Q: The target is the anti-sigma factor antagonist from Chloracidobacterium.

Target sequence: MTITERTKDGIAILELQGSILLGNGDTLLREHVSRLLAQGSRGVVFNLAGVPYVDSSGLGEIVRAMTSIKRAGGRLKLASPSRRLVDILNITKLSSILETYDTEEAAVASFQAAS

Starting minibinder: SSLRIERVSKDERIVTFRARDERGRTHILKFTIRREGGDIYTVVLYYILYNEKGELLIDSEREVKLKRKEIERYVKRNIHIHAGVPEEDVPSLQ

Predicted structure:
Amino acid sequence: MTITERTKDGIAILELQGSILLGNGDTLLREHVSRLLAQGSRGVVFNLAGVPYVDSSGLGEIVRAMTSIKRAGGRLKLASPSRRLVDILNITKLSSILETYDTEEAAVASFQAAS
Amino acid sequence: SSLRIERVSKDERIVTFRARDERGRTHILKFTIRREGGDIYTVVLYYILYNEKGELLIDSEREVKLKRKEIERYVKRNIHIHAGVPEEDVPSLQ
Repeated sequence: MTITERTKDGIAILELQGSILLGNGDTLLREHVSRLLAQGSRGVVFNLAGVPYVDSSGLGEIVRAMTSIKRAGGRLKLASPSRRLVDILNITKLSSILETYDTEEAAVASFQAAS
Repeated sequence: SSLRIERVSKDERIVTFRARDERGRTHILKFTIRREGGDIYTVVLYYILYNEKGELLIDSEREVKLKRKEIERYVKRNIHIHAGVPEEDVPSLQ
């Protein structure tokens, strides 16, 4: 898995490429979320357009990231999740705590209360 | 680990830090430090992480505005945050 980071309107955007599975992907995401929080980022978007598959361990890492960011006073939002991931979030009832958006632009815009 | 400082012009310099961690990963931080006017500088931090085989893991870019006296602490702090090197072990920005 490869992580590309950008900033837009004060929001940290992580473009994830590849699979979120056990191994290097799990550790890498956790470490980088820790870096974001240490740098003072609080609004975070995971752009999942490049992530075709998420297994149960990868879902666990997304929830861990959400929990860590929320504890720091921030918010995690997901953009462009695969149809399979959306289905998994609904089945596991995580859709109520993990906000998803069709596009990165929509996710970033949602941090403004006016829309 | 190594620290390199390059002066591009009277108003711009580049600070590059490189280190390997215990897992054989390569951490590269590049700070582009440009004077905007007065005591305000734009600092762009590029962070790149390669695994032990030279494959890209992380490609990150962040920008901040800093006063001159804040720059050295910002550089040392981000080297610590990203590469794990204690701030006191980072060479001074000459």

A: The complexes are modeled, and every binding outcome is a prediction drawn from them rather than a measurement.

Q: The first mutation is L56W. Binder L56 sits in a loop, resting against target T2 and making a backbone hydrogen bond to it. What is the expected outcome relative to the starting design?

A: Binding is likely to be greatly impaired. The binder can no longer be placed reliably on the target, so the tryptophan's contacts are unknown. Its double ring may be too bulky to lie against T2 while the hydrogen bond holds. The starting design remains the running best.

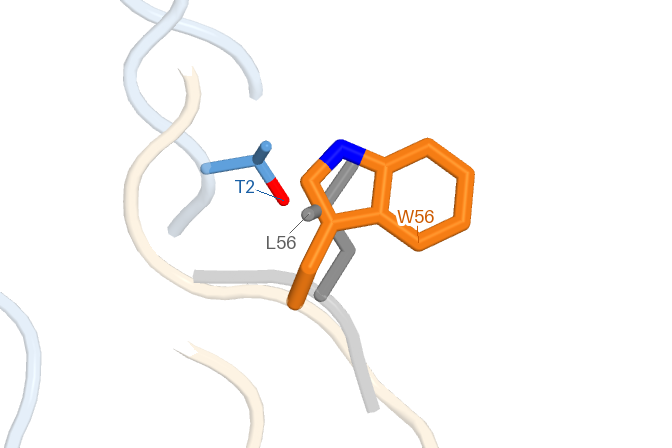
Binder mutation L56W beside target T2, with the old side chain in gray, the new one in orange and the target in blue. The close-ups each come from a single predicted structure, whose polar contacts are dashed; a bond that most other predictions lack is treated as absent in the text.

Q: Binder N78, in the first helix, hydrogen-bonds to target Q39. Does N78F damage binding?

A: It does; predicted binding suffers, and the mutation is dropped. The phenylalanine lies against Q39, but the hydrogen bond is gone. Contact from a large, rigid ring apparently does not make up for what the asparagine provides.

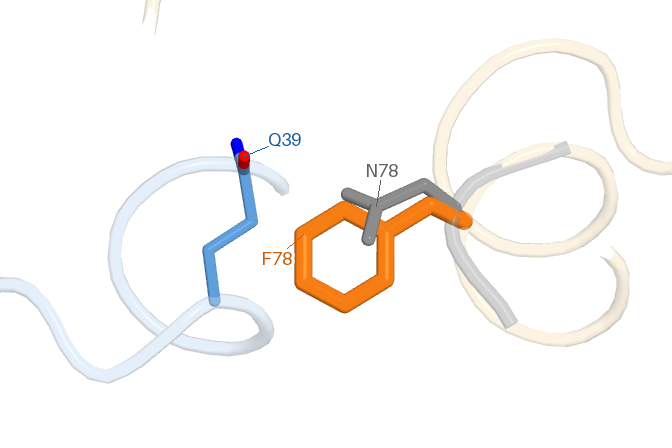
Binder mutation N78F with target Q39.

Q: Back at the loop leucine that touches target T2, is L56F a gain or a loss?

A: A large predicted loss, so the leucine stays. No dependable binding arrangement emerges. Phenylalanine is smaller than tryptophan and still hydrophobic, which suggests that this spot depends on leucine's branched shape more than on hydrophobicity alone.

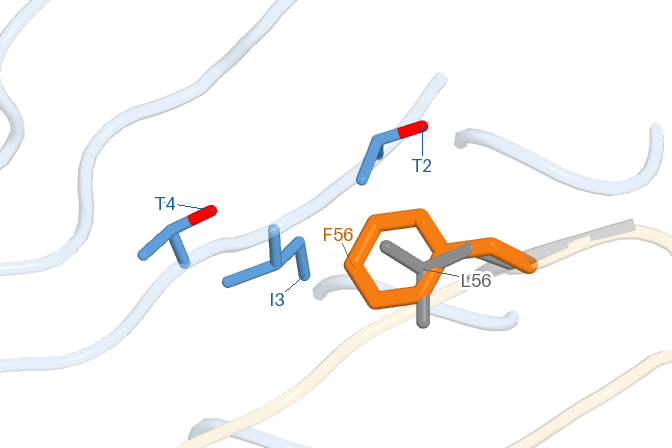
Binder mutation L56F with target T2, I3 and T4.

Q: Binder R62, on the fifth strand, forms a salt bridge with target E5, leans on Q39 and hydrogen-bonds to S41. Does binding get worse or better with R62E?

A: Much worse, by the prediction, and the binder's position becomes uncertain. Glutamate would put a negative charge beside target E5, probably turning attraction into repulsion, and it lacks arginine's reach toward the other partners. The starting design is still the running best.

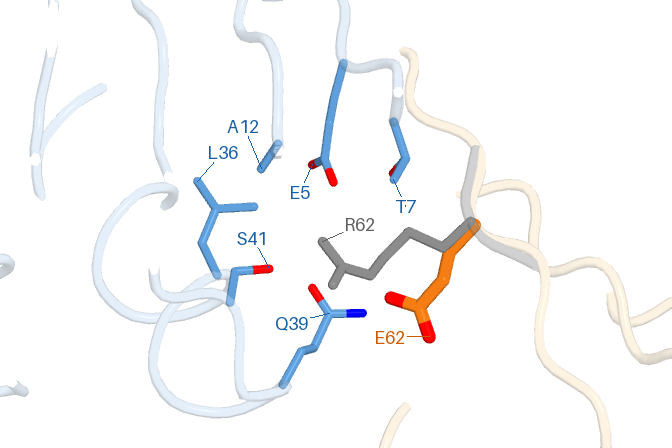
Binder mutation R62E with nearby target residues, including E5, Q39 and S41.

Q: Next door, binder E61 pairs its backbone with that of target E5. How should E61Q compare with the running best?

A: Binding is expected to improve, and this design becomes the running best. Q61 only grazes target E5 and T7, without the earlier backbone bond, while binder Y47 gains contact with target H32. Removing a negative charge near E5 may ease repulsion, since glutamine is about the same size but neutral. The added packing could also contribute.

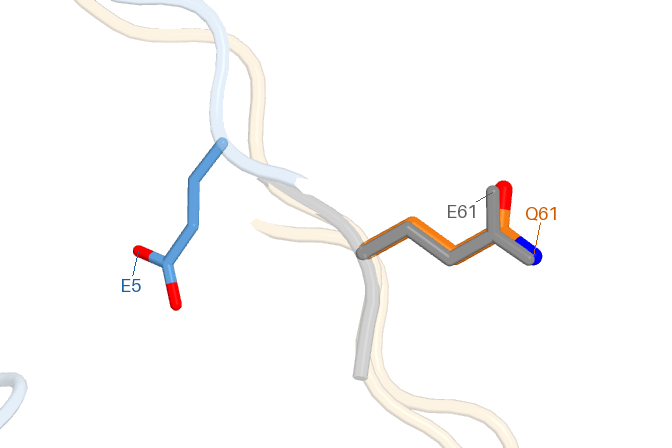
Binder mutation E61Q with target E5.

Q: With E61Q carried forward, binder Y47 on the fourth strand lies against target H32 and R35 and hydrogen-bonds to R35. Does Y47Q harm binding?

A: It does; modeled binding suffers badly, with no clear placement of the binder. Glutamine can form hydrogen bonds, but it lacks the broad ring that suits packing against histidine and arginine. That surface is probably what is missed, and Y47 stays.

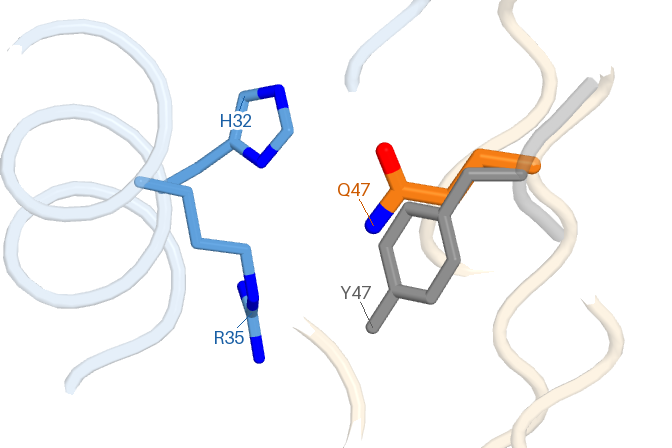
Binder mutation Y47Q with target H32 and R35.

Q: Binder R23 reaches from a loop to form a salt bridge with target E31. Is R23I a gain or a loss?

A: Seemingly a loss in predicted binding, so it is set aside. The isoleucine makes no lasting contact with the target, and binder Y47 loses its contact with target H32. The simplest reading is that a short, uncharged side chain cannot replace the attraction to E31.

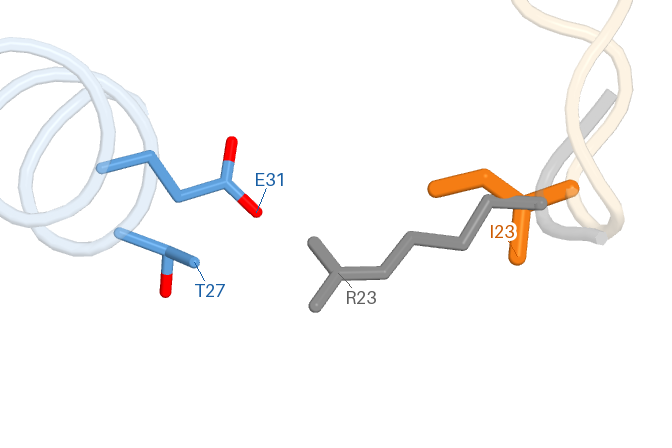
Binder mutation R23I with target T27 and E31.

Q: On the fifth strand, binder S60 sits against target E5 and hydrogen-bonds to it. Is binding worse or better with S60N?

A: Far worse, most likely: the modeled complex has no trustworthy arrangement, and serine is retained. Asparagine is also polar, so size may be the trouble. Where the binder's strand runs beside the target's, a larger side chain could push the two apart.

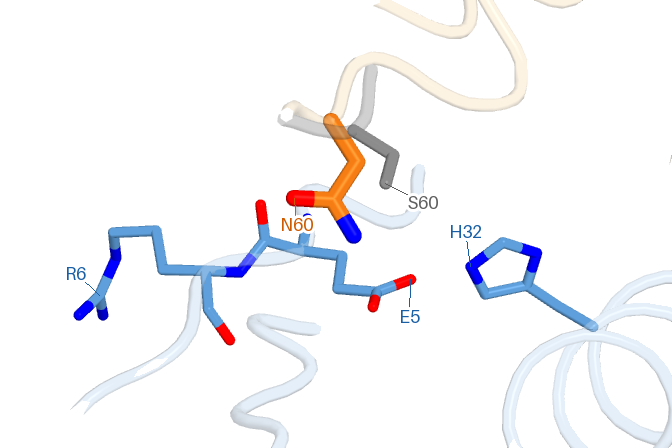
Binder mutation S60N with target E5, R6 and H32.

Q: Binder R62 still contacts target E5, Q39 and S41. What is expected of R62E now that E61Q is beside it?

A: Binding is again likely to be greatly impaired, with no reliable fit to the target. Neutralizing the neighbor does not rescue the charge reversal, which supports the idea that the salt bridge to E5 matters. The running best still carries only E61Q.

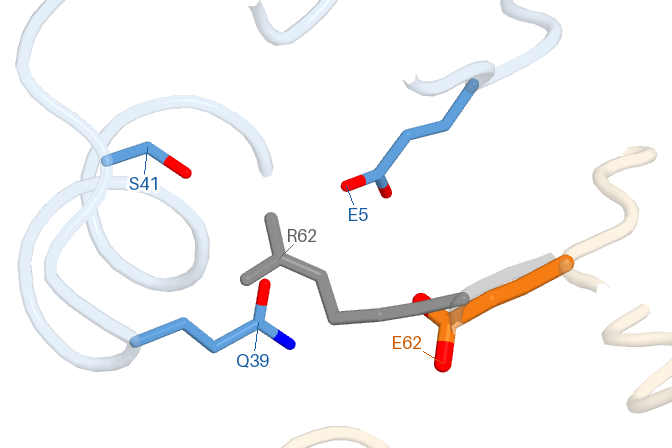
Binder mutation R62E with target E5, Q39 and S41.

Q: Binder L57, also on the fifth strand, pairs its backbone with target I3 and rests against target L28. Does L57F damage binding?

A: It does, severely, in the prediction, so L57 is kept. The binder's placement is too uncertain to assign new contacts. A rigid ring may fit poorly against L28 and strain the backbone pairing that holds the strands together.

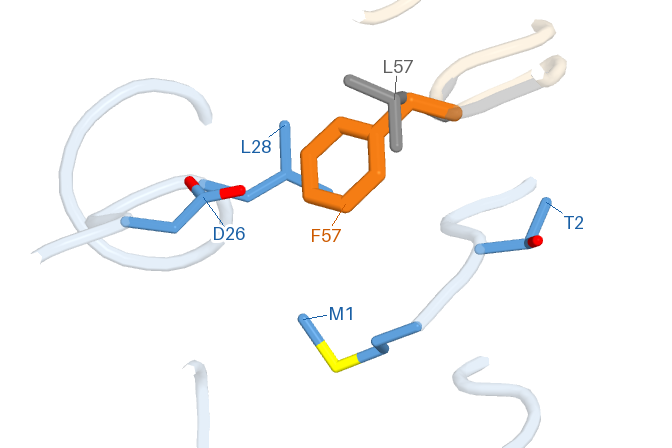
Binder mutation L57F with target M1, T2, D26 and L28.

Q: Returning to the helix, where binder N78 hydrogen-bonds to target Q39, is N78L a gain or a loss?

A: A predicted gain, making E61Q/N78L the running best. Leucine trades the hydrogen bond for packing against Q39, while binder I81 and H82 lose their contacts with that residue. Phenylalanine also touches Q39 yet fares worse, so the contacts alone do not explain the gain. Leucine's smaller, branched shape may fit better, although the two are compared on different backgrounds.

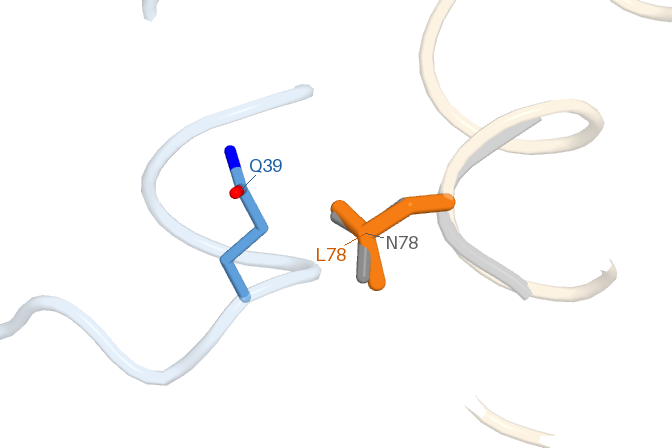
Binder mutation N78L with target Q39.

Q: Binder H27, on the third strand, only brushes target R35. Does binding get worse or better with H27W?

A: Much worse, as modeled, and the histidine stays. No convincing bound arrangement appears. So faint an original contact does little to explain this, but tryptophan might crowd the binder residues already gathered around R35.

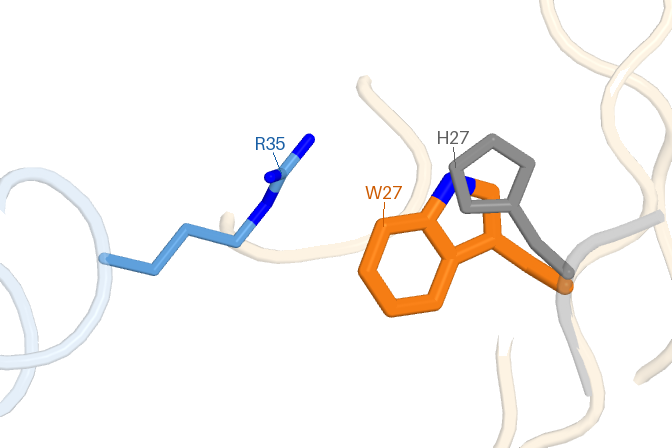
Binder mutation H27W with target R35.

Q: Binder S60 still touches and hydrogen-bonds to target E5. What is the expected outcome of S60R relative to the running best?

A: Binding is likely to be heavily impaired, with the binder's position unresolved, so the mutation is dropped. Arginine could in principle pair with E5, but it needs much more room than serine. Together with S60N, this points to a tight space where size matters more than a complementary charge.

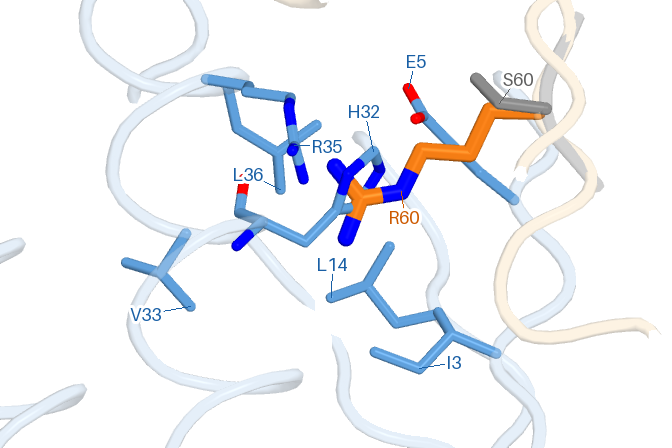
Binder mutation S60R with surrounding target residues, including I3, E5, H32 and L36.

Q: Binder L49, on the fourth strand, makes only glancing contact with target L28. Does L49R hurt binding?

A: It does; computed binding falls sharply and no dependable complex emerges, so L49 remains. The lost contact seems too small to account for that. Arginine may bring a charge into a partly hydrophobic patch, or disturb the binder's own sheet.

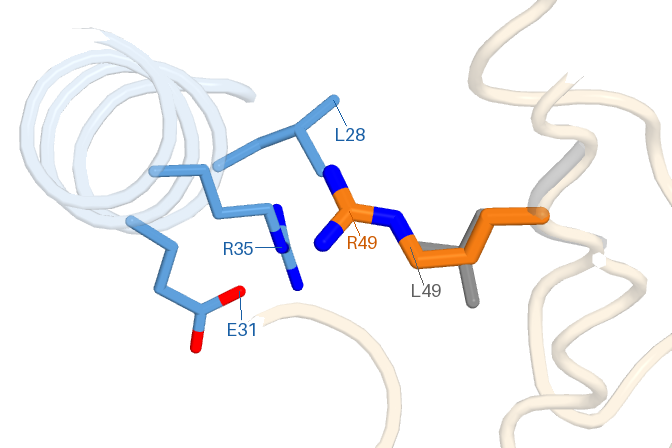
Binder mutation L49R with target L28, E31 and R35.

Q: In the E61Q/N78L design, binder L56 keeps its packing and backbone hydrogen bond with target T2. Is L56F a gain or a loss here?

A: Once more a large predicted loss, without a credible placement, and the running best is unchanged. The improvements elsewhere do not seem to make an aromatic ring any easier to accommodate in this loop.

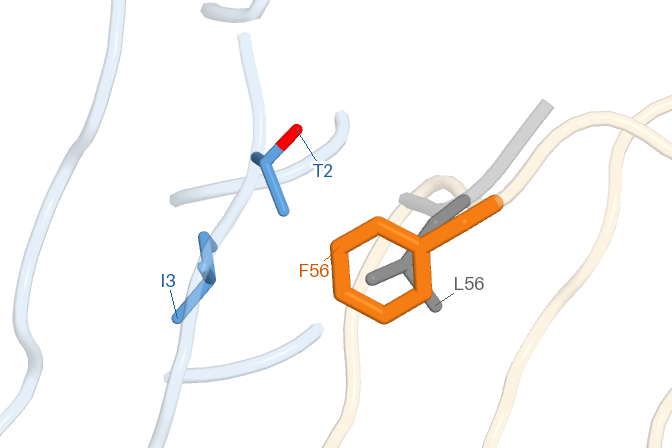
Binder mutation L56F with target T2 and I3.

Q: Binder R25, on the third strand, forms a salt bridge with target E31 but also lies near the positive target R35. Is binding worse or better with R25T?

A: Far worse, the prediction says, and it leaves unclear where the binder sits. Threonine would remove any repulsion from R35, but it also gives up the salt bridge. The attraction to E31 probably outweighs the cost of the nearby like charge. R25 is retained.

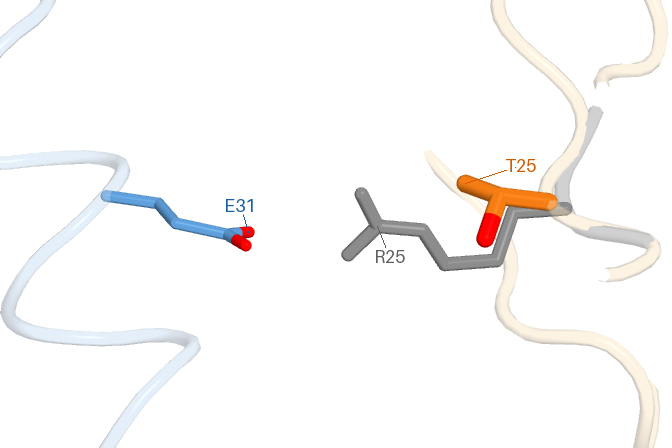
Binder mutation R25T with target E31.

Q: Binder D59, on the fifth strand, hydrogen-bonds through its backbone to the backbones of target I3 and E5. How should D59R compare with the running best?

A: Binding is expected to improve, so E61Q/N78L/D59R becomes the running best. R59 keeps the same backbone pairing, while binder S60 loses its hydrogen bond to E5. No new contact accounts for the improvement. Replacing a negative charge with a positive one may suit the neighborhood of target E5, much as removing a charge seems to in E61Q.

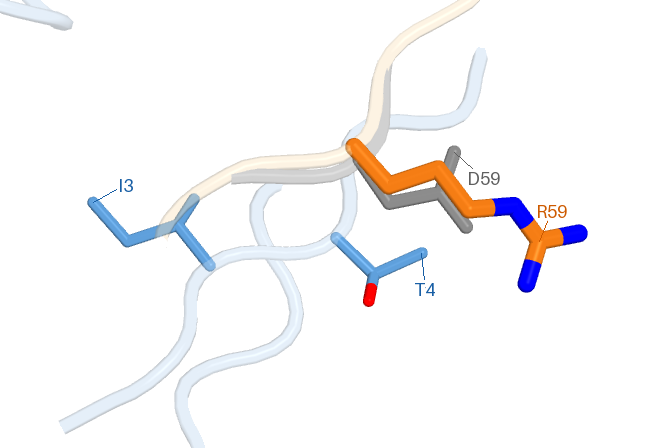
Binder mutation D59R with target I3 and T4.

Q: In that design, binder R77 in the first helix hydrogen-bonds to the backbone of target A38. Does R77L damage binding?

A: It does; predicted binding suffers greatly, and R77 stays. Leucine makes no persistent contact with the target. Arginine's long side chain can donate a hydrogen bond to a backbone carbonyl and leucine's cannot, so the mutation probably removes a tether to the target's helix.

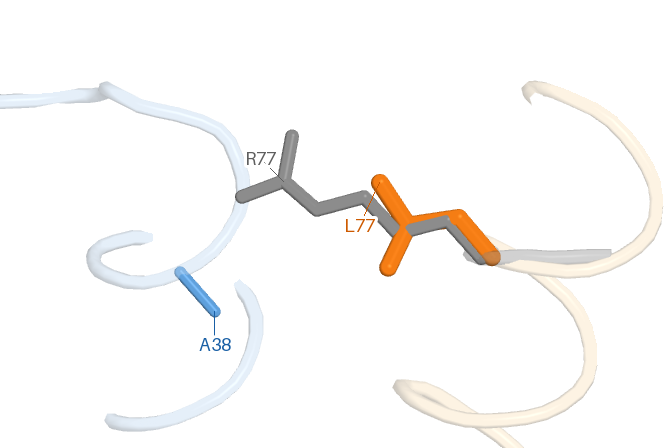
Binder mutation R77L with target A38.

Q: Which design is best overall?

A: The one carrying D59R/E61Q/N78L. It is predicted to bind far better than the starting design, and its interface is modeled with confidence.

Its sequence: SSLRIERVSKDERIVTFRARDERGRTHILKFTIRREGGDIYTVVLYYILYNEKGELLIRSQREVKLKRKEIERYVKRLIHIHAGVPEEDVPSLQ

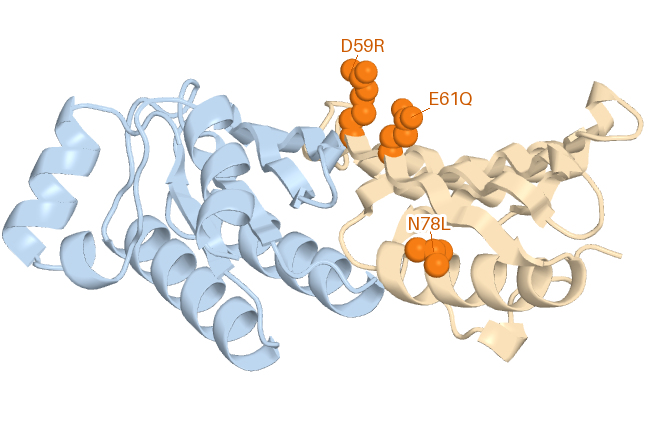
The whole final complex, with the target in pale blue, the binder in pale orange and the side chains that differ from the start as orange spheres.

Q: What does this target want from a binder?

A: The predictions favor a binder strand that pairs with the backbone of target I3 and E5, here through binder L57 and R59. They prefer leucine at binder positions 56 and 57, against target T2 and L28, and a small serine at 60. Acidic side chains on this strand look unfavorable: arginine does better at 59, glutamine does better at 61, and R62 supplies the salt bridge to target E5.

Along the target's helix, they favor binder R23 and R25 for salt bridges to target E31, the ring of binder Y47 against target R35, binder R77 reaching the backbone of target A38, and binder L78 against target Q39. Binder I58, I81 and H82 also pack along this helix, though no mutation tests them.

The predictions argue against aromatic rings at binder positions 56, 57 and 78, tryptophan at 27, larger side chains at 60 and arginine at 49. They also disfavor giving up the tyrosine at 47 or the arginines at 23, 25, 62 and 77. Positive charge appears useful only where there is room for it.